# Designing a minibinder against UPF0102 protein C0603_09020

The starting design is an 84-residue minibinder that lays its β-sheet across a helix of the target, the bacterial UPF0102 protein C0603_09020. All structures and mutation effects here come from computation, not from experiment.

Target sequence: MSLLFGNKGEKKATDFLKKKGYKLLDKNYRCKYGEIDIIMEIGDILVFIEVKARSSEKYGLGYESVTTSKQEKLLKTAQTYMSENGERAARFDVVSIDGDKITHIENAF

Starting design: MLEELEELARAVLRRLAEKTGFPIDLSSLPGPKDARVDDDIVILSYDDVDIYVRVGGDRISVAYRDKRTGKTFMYALPLSALRQ

The predicted pose of the binder on its target:
């Protein structure tokens, strides 16, 4: 059962980035190393996107932070995707959502 | 064997830098000070950079992580493309 908060955040991020010219390729990609929320492209660049939704429950935000350990898992997951799905250059972005305010950080990590 | 993988990884990253202009600086990297294996990924550690290399089938994937900035840039392509 998906959380309305989680689904709404990913849809907001996707819609926001589409308006900036990004094209959606995949969502919720998983492999043995981890999971990536959104995969898009802009021009010839693959963009792996982590969505961070700000919440009033600060103790529950541990999984939404992009720690060094999580960054390494995301890196290995992205490498797996790229080995299976084409010939492209890639980077990591973050989309942070705080209510109606959306912040896009290119090359976040 | 490790030296060959390092040379392949550098070739991939040179191609990435040429195609994108991503801030990848290979000119000041000595040989790696450490190497480790995590299943199908080889990790070459330098003072300011980690390079993650995955070879599967006829393809190679390389990630360049700049530890100073915390940023990662990646490229993947067929191994045959490196022989052109």
């Amino acid at each position: 059962m998906s959380l309305l908060f989680g689904n709404k955040g990913e849809k907001k991020a996707t819609d926001f980035l589409k308006k900036k010219g990004y094209k959606l390729l995949d969502k919720n990609y998983r492999c043995k190393y981890g999971e990536i929320d959104i995969i898009m492209e802009i021009g010839d660049i693959l963009v792996f996107i982590e969505v961070k939704a700000r919440s009033s429950e600060k103790y529950g935000l541990g999984y939404e932070s992009v720690t060094t350990s999580k960054q390494e898992k995301l890196l290995k997951t992205a490498q797996t995707y790229m080995s299976e799905n084409g010939e492209r250059a890639a980077r990591f972005d973050v989309v942070s959502i705080d209510g109606d305010k959306i912040t896009h950080i290119e090359n976040a990590f | 064997m490790l030296e060959e993988l390092e040379e392949l990884a550098r070739a991939v990253l040179r191609r990435l830098a040429e195609k994108t202009g991503f801030p990848i600086d290979l000119s000041s990297l000595p040989g790696p000070k450490d190497a480790r294996v995590d299943d199908d990924i080889v990790i070459l550690s330098y003072d300011d950079v980690d390079i993650y290399v995955r070879v599967g089938g006829d393809r190679i994937s390389v990630a360049y992580r700049d530890k100073r900035t915390g940023k990662t840039f990646m490229y993947a392509l067929p191994l045959s493309a490196l022989r052109q």

The binder's fifth strand pairs with the target backbone: T72, M74 and A76 hydrogen bond to target F109, A90 and R88, respectively. Binder M74 also reaches into a hydrophobic pocket between the target's helix and sheet. To one side, binder D38, D39 and D40 form an acidic patch facing target K32, Y33 and K76. Each variant is built on the current lead, initially this design, and compared with it.

## 1. I41V

With I41V, predicted affinity for the target is maintained. Isoleucine in the binder's second strand rests against target Y33 and K76, whereas the shorter valine only grazes target Q79. Nearby hydrogen bonds rearrange, which may offset the lost packing. The mutation is not kept.

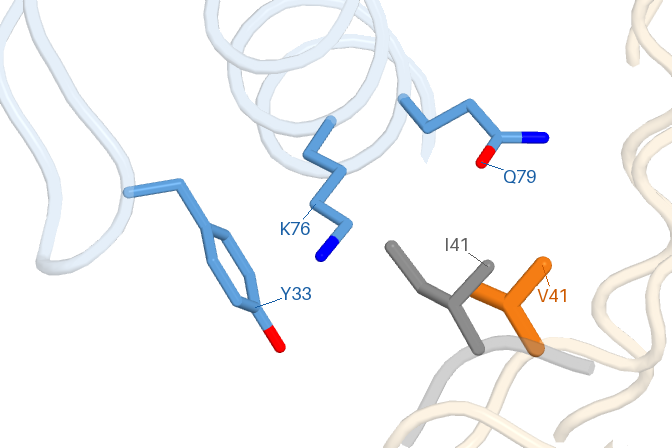
Binder I41V near target Y33, K76 and Q79, with the old side chain in gray, the new one in orange and target residues in blue. The close-ups each come from a single predicted structure, whose polar contacts are dashed; a bond that most other predictions lack is treated as absent in the text.

## 2. R54H

Computationally, the binder carrying R54H binds comparably to the current lead. Arginine in the third strand touches and hydrogen bonds to target S83, while histidine hardly reaches target Q79 and S83. That bond appears to contribute little, and the lead stays the same.

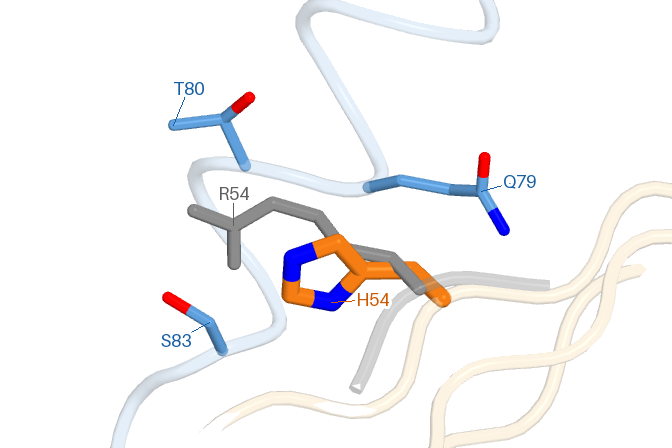
Binder R54H beside target Q79, T80 and S83.

## 3. M74L

M74L is predicted to stabilize the complex. Leucine retains methionine's contacts with target A78, M82, A90 and F92, along with the backbone pairing, but trades target F48 for Q79. Binder S61 also gains a hydrogen bond to target Q79. The branched, less flexible leucine may fill the pocket at a lower cost in conformational freedom. This variant becomes the current lead.

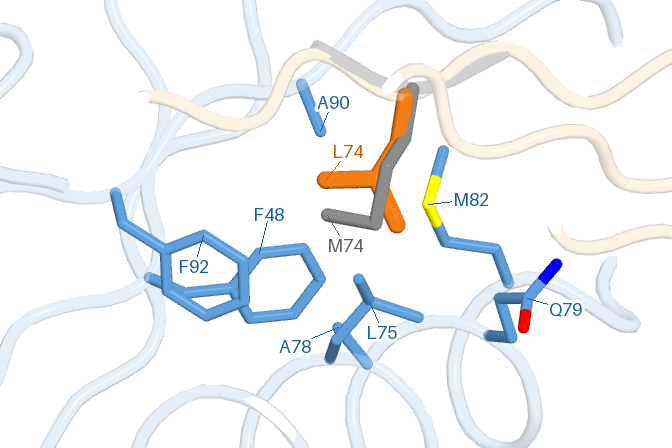
Binder M74L among target F48, A78, Q79, M82, A90 and F92.

## 4. R54Y, F73I and A76S

The set R54Y, F73I and A76S underperforms the current lead in the predictions. Binder Y54 lies against target Q79 and S83 in place of arginine's hydrogen bond. In the fifth strand, position 73 remains marginal, and S76 adds a hydrogen bond to the backbone of target M82. Elsewhere, binder L16, F22 and Y52 lose their respective contacts with target A89, I45 and K76. Those losses may outweigh the new bond, but no single mutation can be blamed. The set is dropped.

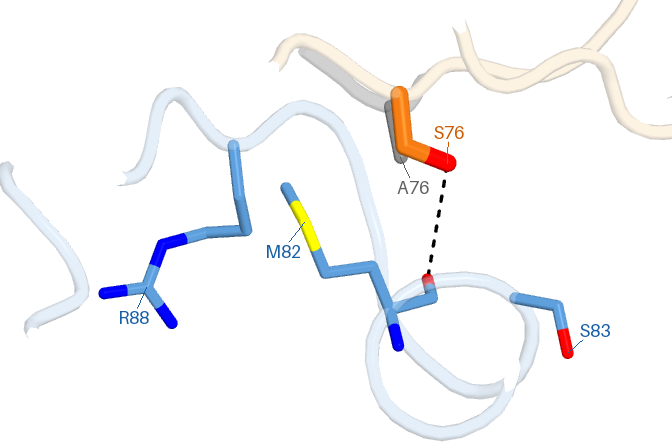
Binder A76S with target M82, S83 and R88.

## 5. D39R

D39R maintains the computed affinity. This loop position gives up its salt bridge to target K32, and arginine instead bonds to that residue's backbone and lies along target K32 and Y33. The new contacts plausibly compensate for the charge reversal. The lead keeps D39.

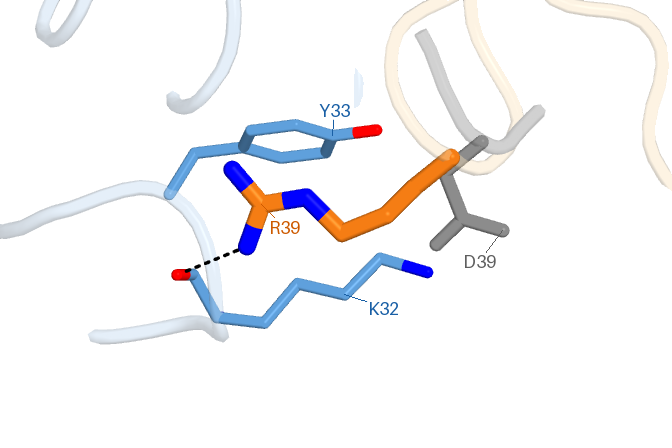
Binder D39R next to target K32 and Y33.

## 6. Y52E, V62L and R65K

In the model, the binder carrying Y52E, V62L and R65K binds less favorably than the current lead. Tyrosine in the third strand covers target E72, L75 and K76 and hydrogen bonds to target E72 and Q79; glutamate makes only glancing contact. In the fourth strand, position 62 stays peripheral, while K65 still touches target L75 but lacks arginine's bond to target Q71. Salt bridges to target E72 and K32 also disappear.

A carboxylate probably sits poorly beside the target's acidic E72 and nonpolar L75, although this variant does not isolate that effect. None of the mutations is kept.

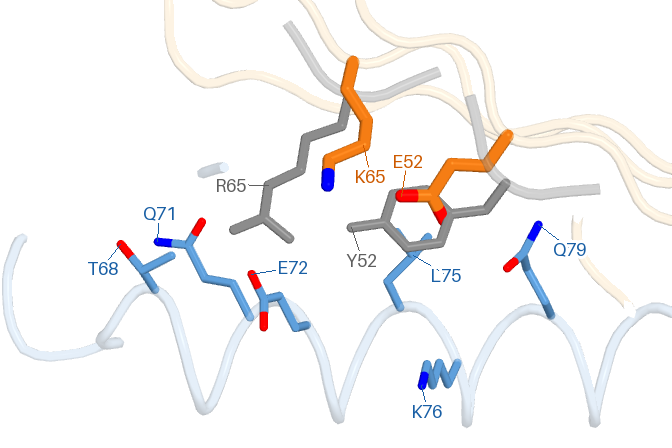
Binder Y52E and R65K with target Q71, E72, L75, K76 and Q79.

## 7. Y52H

Y52H leaves the predicted stability of the complex unchanged. Histidine loses contact with target E72 and K76 but still meets target L75, and its backbone still bonds to target Q79. A ring over that leucine may matter more than the tyrosine hydroxyl. The lead retains Y52.

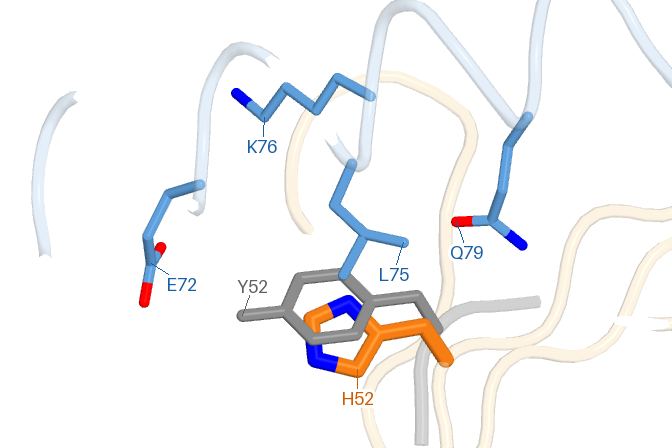
Binder Y52H facing target E72, L75, K76 and Q79.

## 8. R36K

R36K matches the current lead in predicted binding. Arginine in the first strand forms a salt bridge with target E72, whereas lysine finds no lasting partner. The bridge seems dispensable, as exposed ion pairs often are because water competes for both charges. The mutation is set aside.

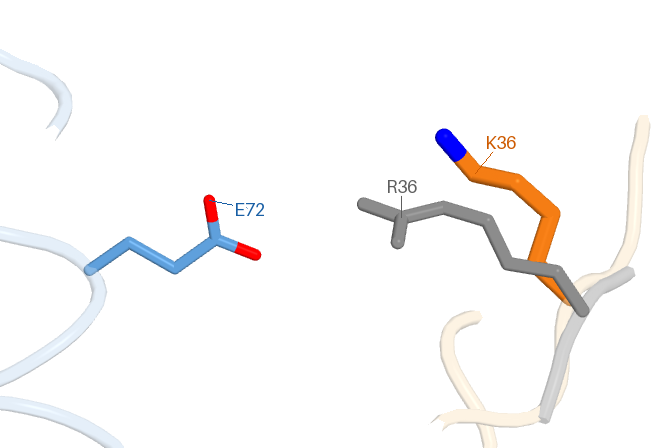
Binder R36K and target E72.

## 9. R65Y

With R65Y, expected affinity holds steady. Tyrosine preserves the hydrogen bond to target Q71 but loses arginine's contact with target L75. New contacts from binder G70 to target Q71 and from binder K71 to target F109 may make up the difference. The current lead still carries only M74L.

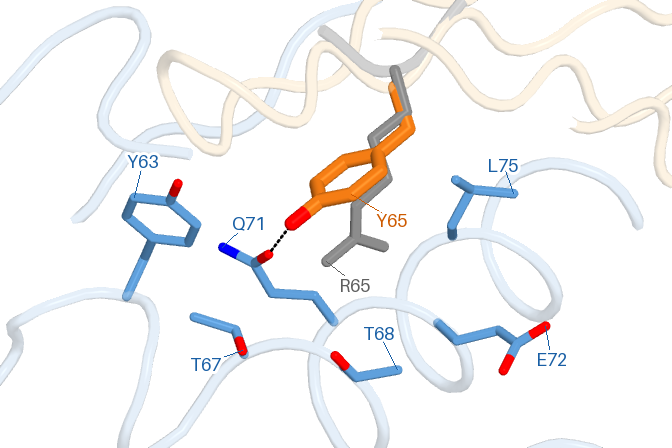
Binder R65Y near target T68, Q71, E72 and L75.

## 10. R54L, S61V and A76G

Computationally, the binder carrying R54L, S61V and A76G binds more favorably than the current lead. Binder L54 leans on target Q79 instead of bonding to target S83. In the fourth strand, V61 loses serine's side-chain bond to target Q79, keeps the backbone one, and nestles against target Q79, M82 and S83. Binder G76 gives up contact with target M82 but stays paired with target R88.

The gain plausibly comes from covering this part of the helix with nonpolar side chains, since even polar residues such as glutamine offer carbon surface. The individual contributions cannot be separated, and all three mutations enter the current lead.

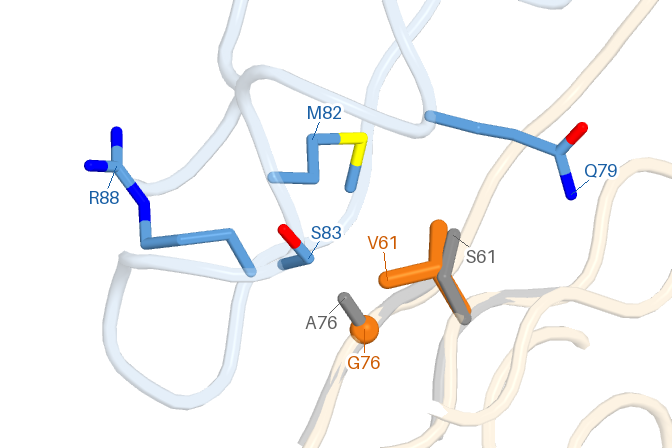
Binder A76G and S61V with target Q79, M82, S83 and R88.

## 11. D39E

D39E leaves the modelled complex about as stable as before. In the current lead, the aspartate rests against target Y33; the longer glutamate contacts target K32 and forms a salt bridge with it. An ion pair in this loop apparently adds little, and the mutation is not adopted.

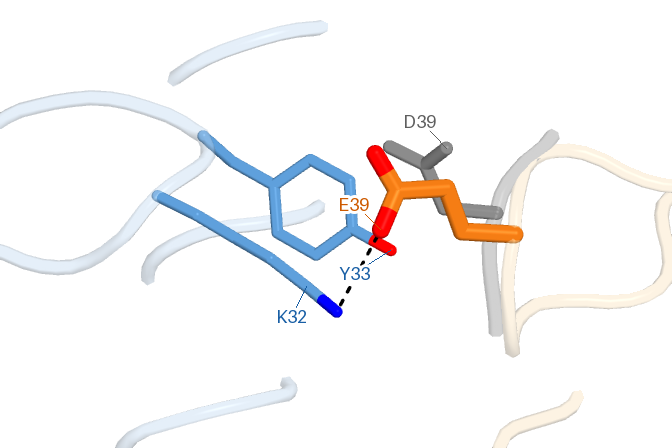
Binder D39E beside target K32 and Y33.

## 12. G56K

G56K outperforms the current lead in predicted binding. Glycine in the third strand makes no consistent contact, while lysine reaches target S83. Binder Y52 also regains contact with target K76. No salt bridge to the new lysine appears, so the benefit may come from its long side chain extending the covered surface. G56K joins the current lead.

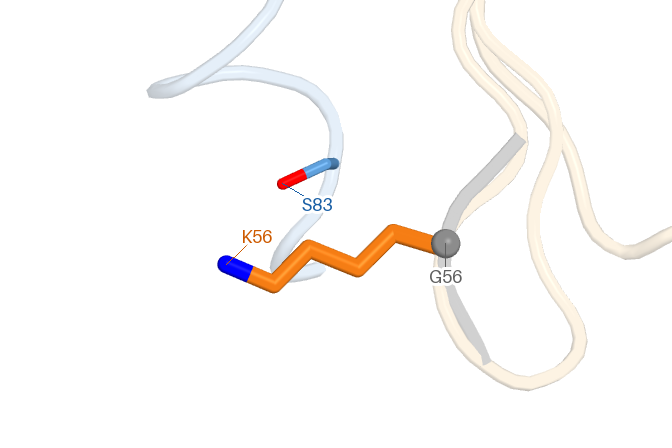
Binder G56K and target S83.

## 13. T72S

With T72S, predicted affinity is maintained. Serine keeps the backbone pairing with target F109 and the contact with target F92 but, lacking threonine's methyl group, no longer touches target L75. That contact appears to be minor. The lead keeps T72.

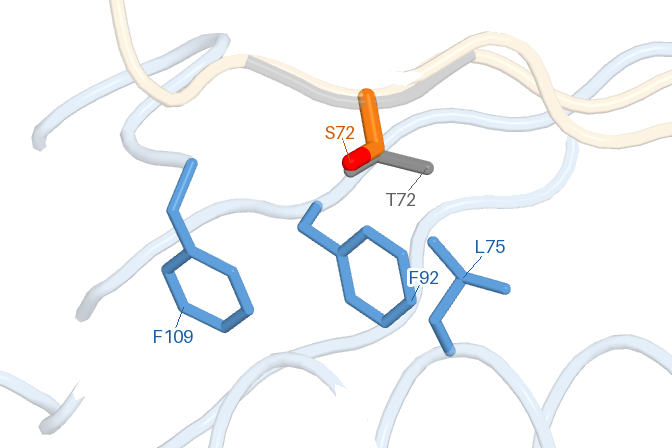
Binder T72S among target L75, F92 and F109.

## 14. L74N

The binder carrying L74N is computed to bind less favorably than the current lead. Asparagine keeps the strand pairing and adds a hydrogen bond to the backbone of target A90, but loses leucine's contacts with target A78, Q79 and F92. Binder L16, F22 and A63 lose packing as well. The likely cause is a polar amide that underfills a hydrophobic pocket and is costly to remove from water. Leucine stays.

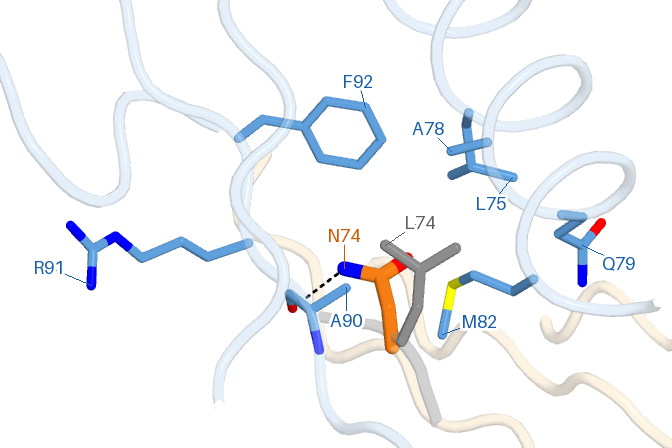
Binder L74N among target A78, Q79, M82, A90 and F92.

## 15. D40E, T72I and L77G

Together, D40E, T72I and L77G leave the predicted stability of the complex unchanged. In the loop, E40 keeps the salt bridge to target K32 but drops the hydrogen bond to target Y33. In the fifth strand, I72 adds packing against target F109, while G77 largely lets go of target E87. Binder R65 gains polar contacts with target T68 and E72. Gains and losses may cancel, and the set is not carried forward.

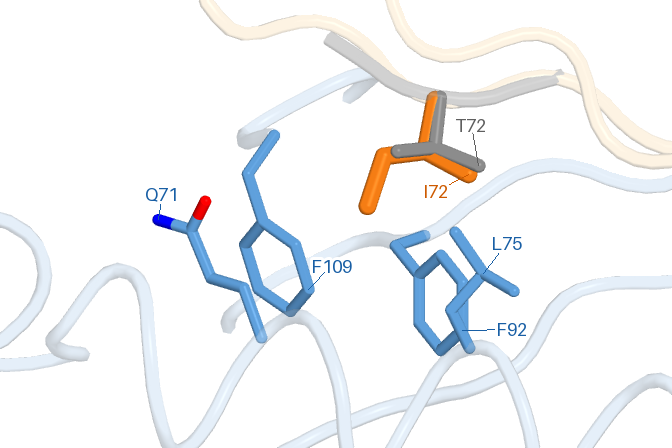
Binder T72I with target Q71, L75, F92 and F109.

## 16. D39R

D39R, now tested in a different background, matches the current lead in predicted binding. Arginine again exchanges the salt bridge to target K32 for a bond to its backbone and contact with target K32 and Y33. The repeat suggests that this position needs no particular charge. The lead is unchanged.

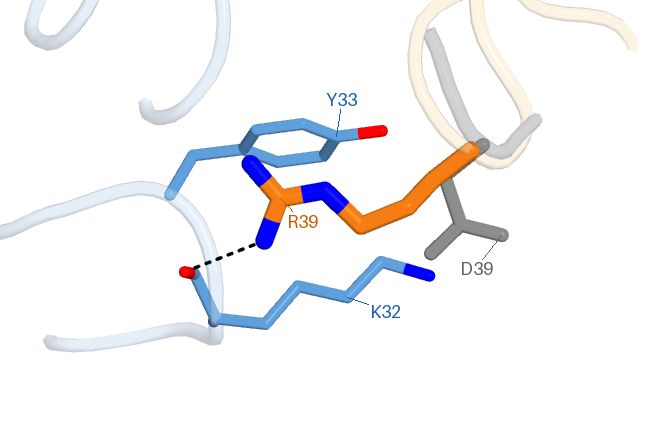
Binder D39R alongside target K32 and Y33.

## 17. V12A

With V12A, computed affinity stays about the same. The position lies in the binder's first helix, where neither valine nor alanine makes lasting contact with the target, consistent with the lack of effect. The mutation is not kept.

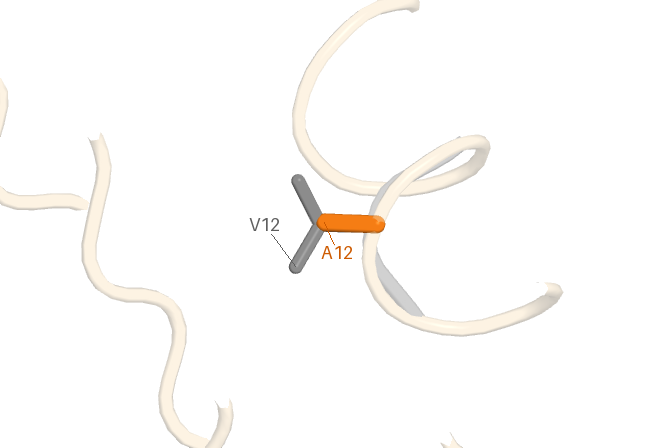
Binder V12A, with no target residue close enough to be drawn.

## The final design and what the target favors

The best design is variant 12, which carries R54L, G56K, S61V, M74L and A76G. It is predicted to bind far better than the starting design, and its interface is modelled with confidence.

Final design: MLEELEELARAVLRRLAEKTGFPIDLSSLPGPKDARVDDDIVILSYDDVDIYVLVKGDRIVVAYRDKRTGKTFLYGLPLSALRQ

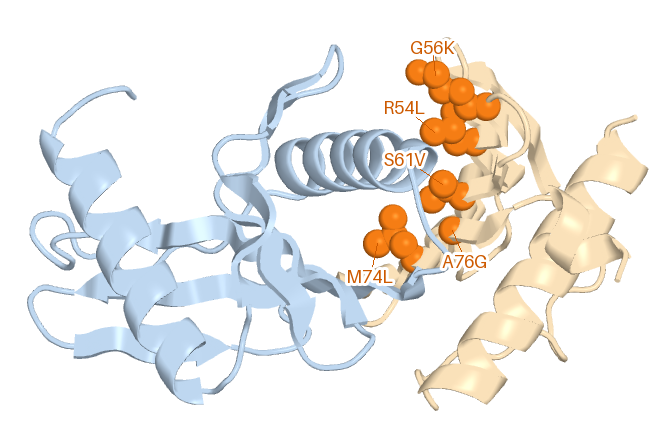
The whole final complex, with the target in pale blue, the binder in pale orange and side chains that differ from the start as orange spheres.

The predictions favor a binder whose edge strand pairs with target F109, A90 and R88 through positions 72, 74 and 76. Position 74 calls for a hydrophobic side chain in the pocket lined by target A78, M82, A90 and F92, with leucine the best of those tried. Position 72 is more permissive, and glycine at 76 preserves the pairing.

They also favor broad packing over target Q79, M82 and S83. Here that comes from leucine at binder position 54 and valine at 61, tested only together with A76G, and from lysine at 56. A ring at binder position 52, either tyrosine or histidine, appears to suit target L75.

Single changes to the charged residues at binder positions 36, 39 and 65 make little predicted difference. The predictions argue against a polar side chain at 74, against accepting lost packing for an extra hydrogen bond and, less certainly, against an acid at 52 beside target E72.